Engineer: The target is a bacterial phosphoenolpyruvate--glycerone phosphotransferase.

Target sequence: MLTMNAQQLRDMFLFVAHRLVDSEDFLTEIDIKIGDGDHGIGMATGFKNVLKDLPGAKLENAEDAFCEVGNILLDTMGGASGVLFGTMFISGIVKRAPSPTIDLRGFAEIFRASLDALKRRGKAKIGDKTMVDAFEPAVVALEQAADAGKDLKDGLADAAAAAKGGMEYTKQCVARFGRAKSYGEAAIGLQDAGATSVWLIYQSMADWAQDHLKG

Starting minibinder: MDEEAIEILLEELKELLKPMKKDFKELSDDEITPETKKKNEEKIDYRIRRMGLIVKIQFKENEDEDEYE

Predicted complex (target, then binder):
């Protein structure tokens, strides 16, 4: 069974950060169609600070990697995105006992708890054209992969595929929140930028895991 | 910060406090070893720091709401 320690998680999250920074223009193009065009800039800003600060962070336990990333995003990304993506990494580790490693079940538990916290705060649900539309399918896929006894890299691949499907689903949705709400049915055919960022995060984790978690 | 947000925050903090009651009771055991005492104190301290993160998220959310009101 594959596991990750704090240093492997740091390395994976640095890879994620590079991918999100590189996606600034892509996310901006998506967001400006039904938003204010700030999402790509915000994501790039937060993840640039992850690239800057995470290498020097003191990471004693595996959960500390999640906590440090989330704290950096919370402090630096700004606006609603900072709260939402900070919560994505922080809230799931708050109740956990510290551990030297995290396995697939641990990933599922962390992201389930973060998703639940996010939904409690924002009241968003599947179909509302938000990051939840990608995040919840990814969490369900992680849980199903863990229940099936899959290893970590296969579970992350399943989550990335589910996140992509959820992001694509947002093209059929009318937004219930944010600036996109004013577009009504004009938003149909266009993907949600937050859901796209969630997919990019899960896809980047899956890509890193395929390359680095070979047994 | 409205009443519903206050109640959500307090409930999250309450859930974090529940397991600490047992940890504090174990510290009061006259037969506790120094090693077990240190382990329990570190666990309590770690949980307190996590509570701070939940409060920080709420403060950041409050800043965002002020910008839109």
């Amino acid at each position: 069974m594959l596991t990750m320690n704090a240093q492997q998680l740091r390395d994976m999250f640095l890879f994620v950060a590079h991918r999100l920074v590189d996606s600034e223009d892509f996310l901006t193009e998506i967001d400006i169609k039904i938003g204010d065009g700030d999402h790509g800039i915000g994501m790039a800003t937060g993840f640039k600070n992850v690239l800057k600060d995470l290498p020097g962070a003191k990471l004693e336990n595996a959960e500390d990697a999640f906590c440090e990333v989330g704290n950096i995003l919370l402090d630096t990304m700004g606006g609603a995105s900072g709260v939402l993506f900070g919560t994505m990494f922080i809230s799931g580790i708050v109740k956990r006992a510290p551990s030297p490693t995290i396995d697939l079940r641990g990933f599922a538990e962390i992201f389930r708890a973060s998703l639940d916290a996010l939904k409690r705060r924002g009241k968003a649900k599947i179909g509302d054209k938000t990051m939840v539309d990608a995040f919840e399918p990814a969490v369900v896929a992680l849980e199903q992969a863990a229940d099936a006894g899959k290893d970590l890299k296969d579970g992350l691949a399943d989550a990335a595929a589910a996140a992509k499907g959820g992001m694509e689903y947002t093209k059929q949705c009318v937004a219930r929140f944010g600036r996109a709400k004013s577009y009504g049915e004009a938003a149909i055919g266009l993907q949600d930028a937050g859901a796209t960022s969630v997919w990019l995060i899960y896809q980047s984790m899956a890509d890193w895991a395929q390359d680095h978690l070979k047994g | 910060m409205d009443e519903e947000a206050i109640e959500i925050l307090l409930e999250e903090l309450k859930e974090l406090l529940k397991p600490m009651k047992k940890d504090f009771k174990e510290l009061s055991d006259d037969e506790i070893t120094p090693e077990t005492k240190k382990k329990n104190e570190e666990k309590i301290d770690y949980r307190i720091r996590r509570m701070g993160l939940i409060v920080k998220i709420q403060f950041k959310e409050n800043e965002d709401e002020d910008e839109y009101e």

Analyst: Every structure here is a computed model, and the binding outcomes are predicted from those models, not measured.

Engineer: The first step changes the binder's E to D at position 4, I to M at 54 and E to G at 61. What happens?

Analyst: The combination is predicted to be deleterious, so the starting design stays the reference. There, E4 forms a salt bridge with target K123, I54 rests against target V94, and E61 contacts target V83 and R121. Glycine removes that last side chain and may loosen the second helix, but the variant cannot be placed reliably, and no substitution can be singled out.

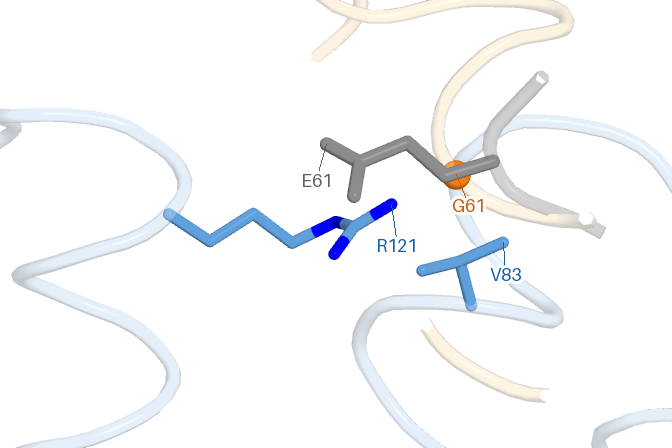
E to G at binder position 61 beside target V83 and R121, with the old side chain gray, the new residue orange and the target's residues blue. The close-ups each come from a single predicted structure, whose polar contacts are dashed; only those that persist from model to model count as bonds in the text.

Engineer: What about R to E at position 50?

Analyst: The prediction is strongly deleterious, and we keep the reference. Binder R50 hydrogen-bonds to the target backbone at I93, V94 and R96. Glutamate cannot donate hydrogen bonds to backbone carbonyls, a plausible reason why no dependable complex emerges.

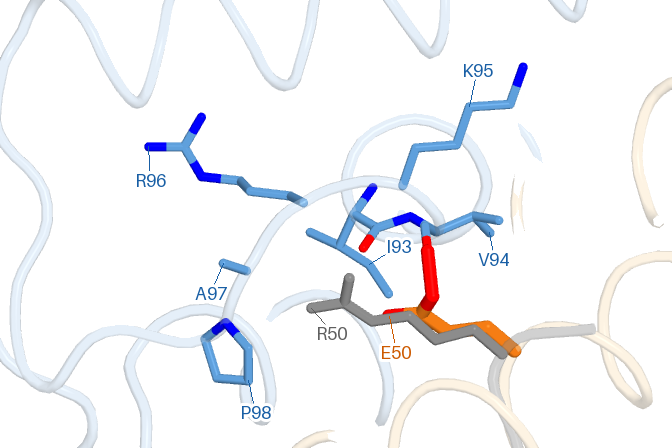
R to E at position 50, with target I93 through P98.

Engineer: Next come K to N at position 43, E to Q at 61 and D to I at 64.

Analyst: Together they are predicted to be beneficial, and this becomes the reference. Binder I64 gives up aspartate's hydrogen bond to target A80 but covers target G79, A80 and now V83, a patch that should suit a nonpolar side chain. Q61 loses the salt bridge to target R121, and position 43 makes no lasting contact either way. The credit cannot be divided.

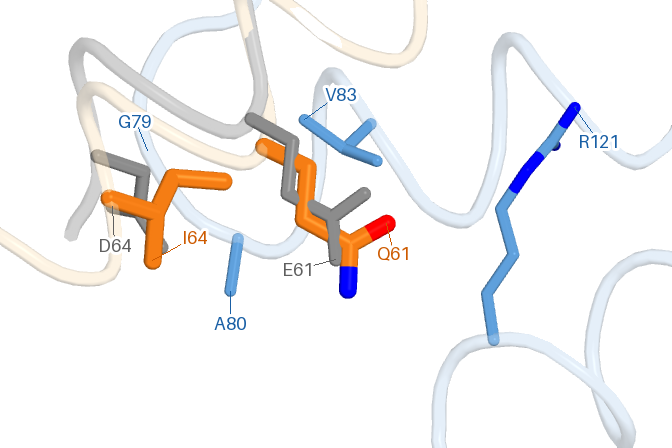
D to I at position 64 and E to Q at 61, with target G79, A80, V83 and R121.

Engineer: And R to Y at position 47?

Analyst: It is predicted to be neutral and is not kept. Arginine only grazes target K95, and tyrosine only skims the target from V94 to A97. Meanwhile, binder R50 loses contact with target C67.

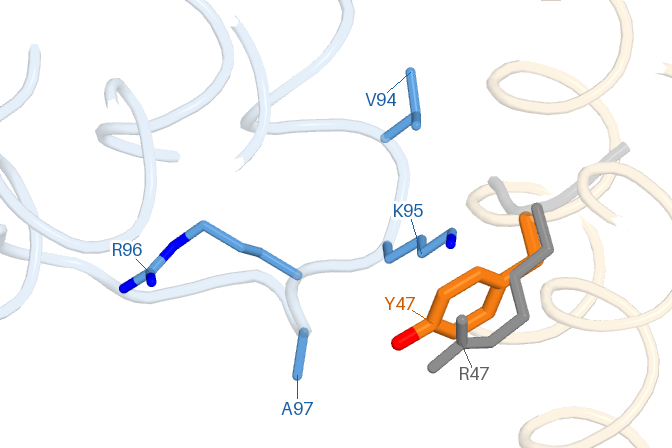
R to Y at position 47, with target V94 through A97.

Engineer: In the first helix, how do I to L at position 8 and L to E at 16 fare?

Analyst: They are predicted to be strongly deleterious and are dropped. Binder I8 merely brushes target R120, whereas L16 lies against target V94 and K95. Putting a charge against valine is the likelier problem, though the substitutions come together and the variant's placement is uncertain.

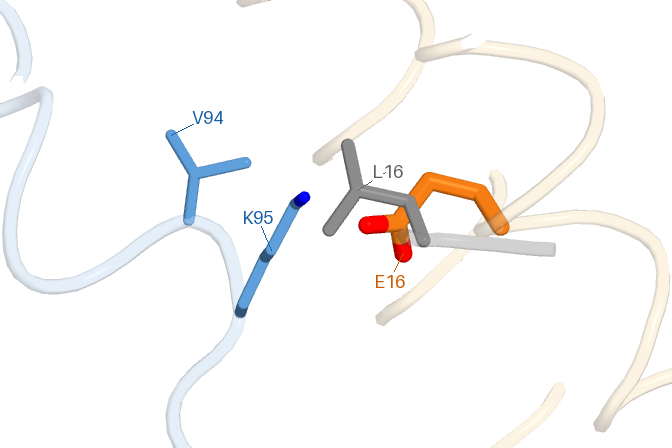
L to E at position 16, with target V94 and K95.

Engineer: Take Q to D at position 61 with Y to E at 68.

Analyst: A neutral result is predicted, so the reference holds. Binder D61 sits more closely against target V83 than glutamine does and restores a salt bridge to target R121, while position 68 has no stable contact before or after. The added ion pair brings no evident gain.

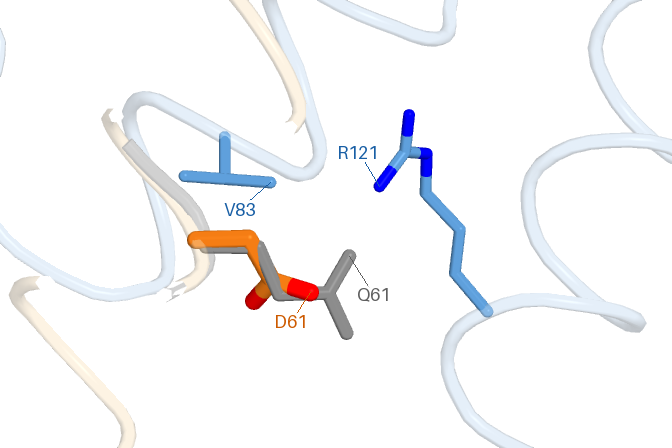
Q to D at position 61, with target V83 and R121.

Engineer: What of E to Q at position 15, I to R at 57 and Y to T at 68?

Analyst: This set is predicted to be deleterious, and we leave it behind. Binder I57 nestles against target L74 and I90. Arginine keeps L74 and hydrogen-bonds to target S91, but loses I90 and brings positive charge near target R121. That may outweigh the hydrogen bond Q15 adds to target K95. Position 68 still makes no lasting contact.

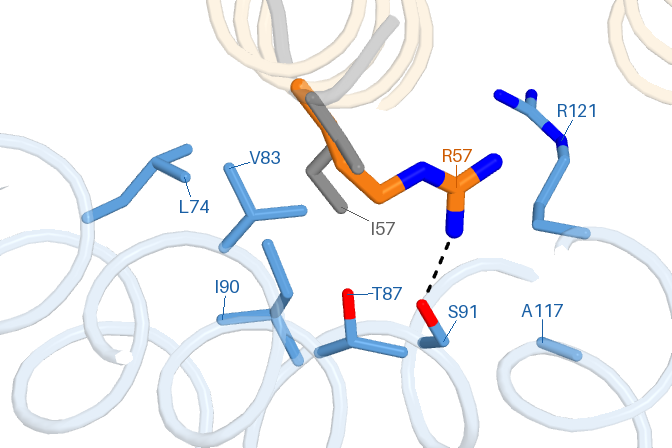
I to R at position 57, with target residues including L74, I90, S91 and R121.

Engineer: Now L to I at position 16 and E to Y at 67.

Analyst: The pair is predicted to be beneficial and gives a new reference. Binder E67 has no stable partner, but tyrosine lies against target F177 and G178, with a backbone hydrogen bond to G178. I16 keeps target V94 while losing K95. Elsewhere, binder Q61 gains hydrogen bonds to target R121, and E4 loses its salt bridge. Reaching the F177 loop plausibly helps, though tyrosine's effect is not isolated.

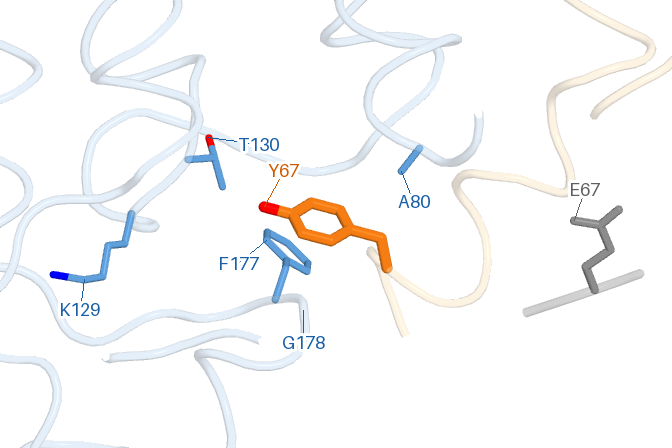
E to Y at position 67, with the old binder laid onto the new pose near target A80, F177 and G178.

Engineer: How about E to A at position 12, R to P at 47 and L to M at 53?

Analyst: They are predicted to be strongly deleterious, leaving the reference in place. In it, E12 pairs with target R121, R47 hydrogen-bonds to the backbone of target K95, and L53 fits against target C67, N71 and I90. The variant yields no trustworthy arrangement. Alanine cannot form the salt bridge and proline tends to break helices, but any of the three could be responsible.

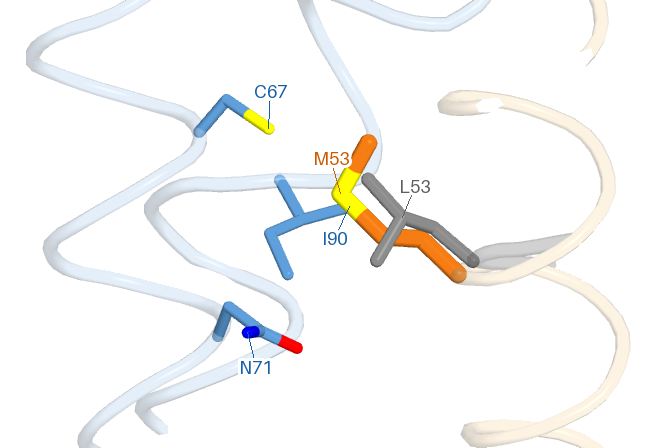
L to M at position 53, with target C67, N71 and I90.

Engineer: And E to P at position 12 with E to D at 63?

Analyst: Again the prediction is strongly deleterious, with no reliable complex, and neither is kept. Proline removes the charge facing target R121 and probably distorts the first helix. Aspartate shortens a binder side chain that touches target G79 and V83, which could also matter.

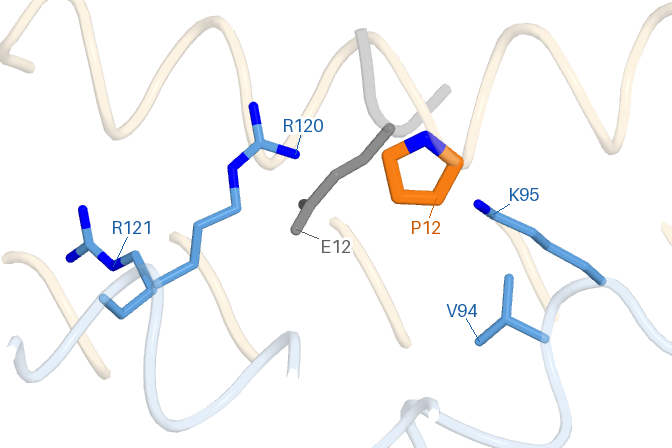
E to P at position 12, with target V94, K95, R120 and R121.

Engineer: What does R to Y at position 47 do on the current reference?

Analyst: It is predicted to be neutral, so arginine stays. Its hydrogen bond to target K95 gives way to light contacts from V94 to P98, while binder Y46 gains a hydrogen bond to the backbone of target R96. The exchange seems even.

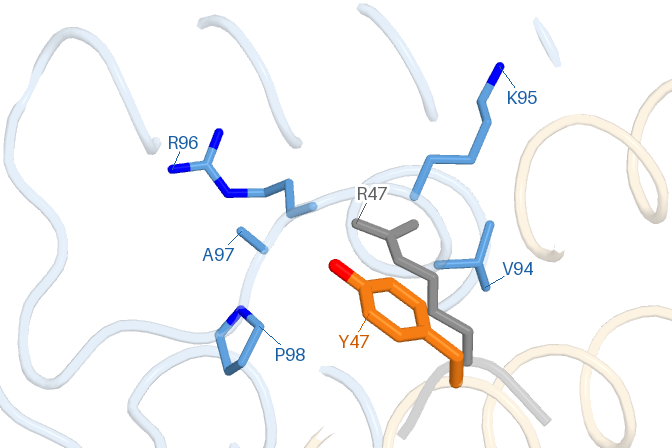
R to Y at position 47, with target V94 through P98.

Engineer: Next is R to N at position 50.

Analyst: This substitution is predicted to be beneficial and is carried forward. Arginine here pairs with target D64 and touches C67, I93 and V94. Asparagine concentrates on V94, resting against it and hydrogen-bonding to its backbone, while binder R49 takes over the D64 salt bridge. Unlike glutamate, asparagine remains a donor, and its smaller size may fit better.

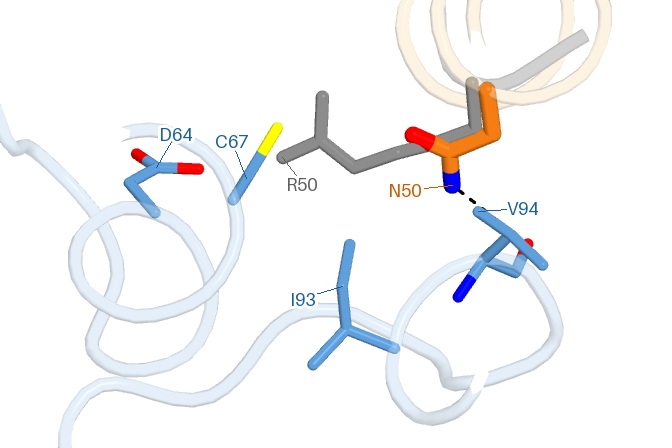
R to N at position 50, with target D64, C67, I93 and V94.

Engineer: What about I to V at position 54?

Analyst: The predicted effect is neutral, and isoleucine stays. Both side chains contact target V94, so the extra carbon appears to matter little.

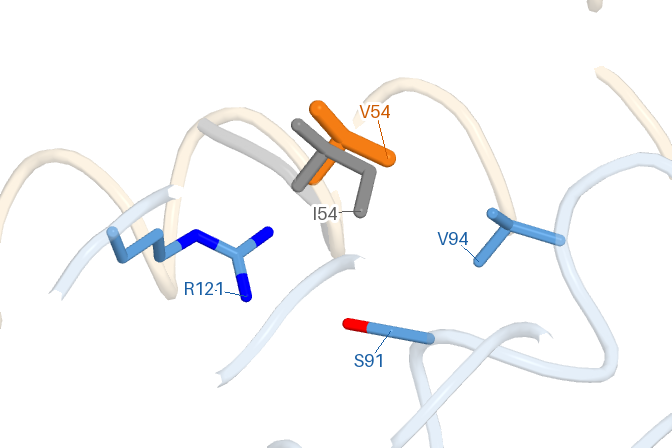
I to V at position 54, with target S91, V94 and R121.

Engineer: And I to M at position 57?

Analyst: That is predicted to be deleterious and is set aside. Methionine keeps target L74 and I90 but loses isoleucine's contact with R121, and binder E12 loses its salt bridge to that arginine. Given the earlier arginine variant too, this site may prefer a compact, branched hydrophobe.

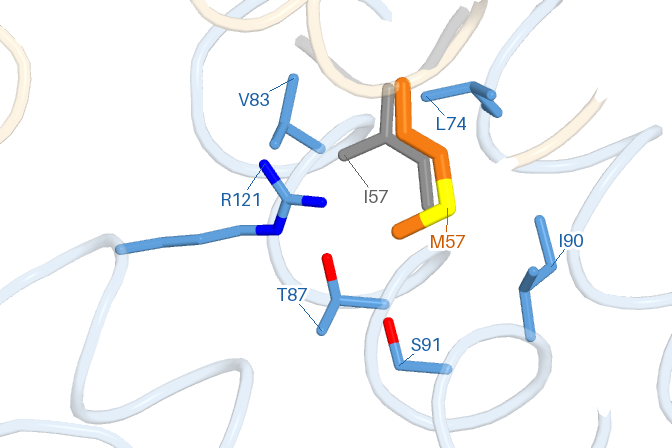
I to M at position 57, with target residues including L74, I90 and R121.

Engineer: Then R to P at position 47, N to I at 50 and Q to Y at 61?

Analyst: A strongly deleterious outcome is predicted, so the reference stands. The variant's position on the target is unresolved. Proline may kink the second helix, isoleucine cannot make asparagine's hydrogen bond to target V94, and tyrosine may disrupt the one to target R121. Their effects cannot be separated.

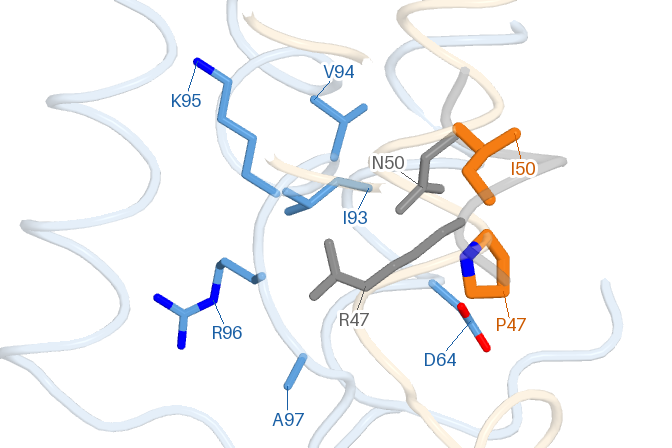
R to P at position 47 and N to I at 50, with the variant laid onto the earlier pose near target D64 and I93 through A97.

Engineer: How does R to Y at position 47 fare with N50 in the binder?

Analyst: Here it is predicted to be beneficial and joins the reference. Where arginine skims target V94 to A97, tyrosine settles against target P98. Binder Y46 also gains contact with target E63 and hydrogen bonds to the backbone of I93 and R96. Perhaps the smaller residue at 50 lets both rings settle, which would explain the earlier neutral results.

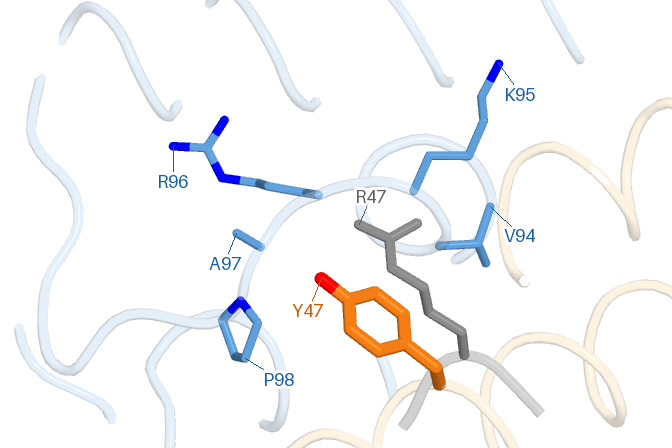
R to Y at position 47, with target V94 through P98.

Engineer: What about I to F at position 8, L to F at 9 and I to L at 54?

Analyst: They are predicted to be beneficial, and all are kept. Neither original residue at 8 or 9 has a lasting target contact. Now F8 lies against target A117, R120 and R121, whose long side chains can shelter a ring. F9 grazes R121, as does L54, which leaves target V94. Binder E11 gains a salt bridge to target R120, and E12 switches from R120 to K95. F8 looks the likeliest contributor, but is not isolated.

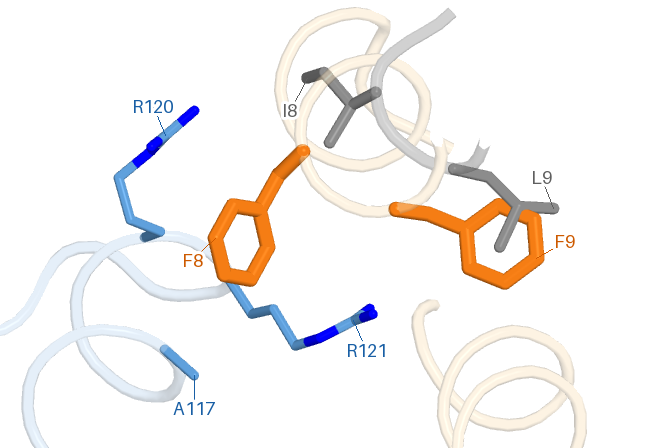
I to F at position 8 and L to F at 9, with target A117, R120 and R121.

Engineer: Which design is best overall?

Analyst: This last reference, predicted to be far better than the start, with a confidently modelled interface: MDEEAIEFFLEELKEILKPMKKDFKELSDDEITPETKKKNEENIDYYIRNMGLLVKIQFKQNEIEDYYE

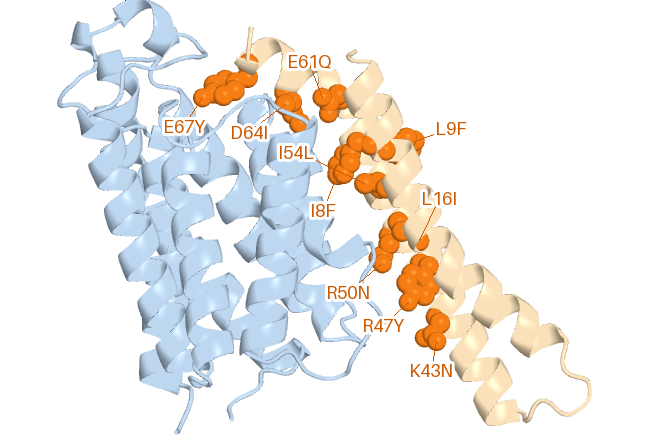
The final complex, with the target pale blue, the binder pale orange and side chains differing from the start as orange spheres.

Engineer: So what does this target want from a binder?

Analyst: The predictions favor a nonpolar core, with binder L53 and I57 against target I90, I16 against V94, and I64 against V83 and L84. Aromatic residues suit the edges: F8 by the target's arginines, Y46 and Y47 by P98, and Y67 and Y68 by the F177 loop.

They also favor a small hydrogen-bond donor at 50 for the target's V94 backbone. Binder Q58 and Q61 hydrogen-bond to target R121, E11 and E12 pair with target R120 and K95, and R49 and K56 pair with target D64 and D75.

They argue against glutamate at 50 and methionine at 57. With less certainty, because those substitutions come in groups, they also discourage charge at 16 or 57 and proline within either helix.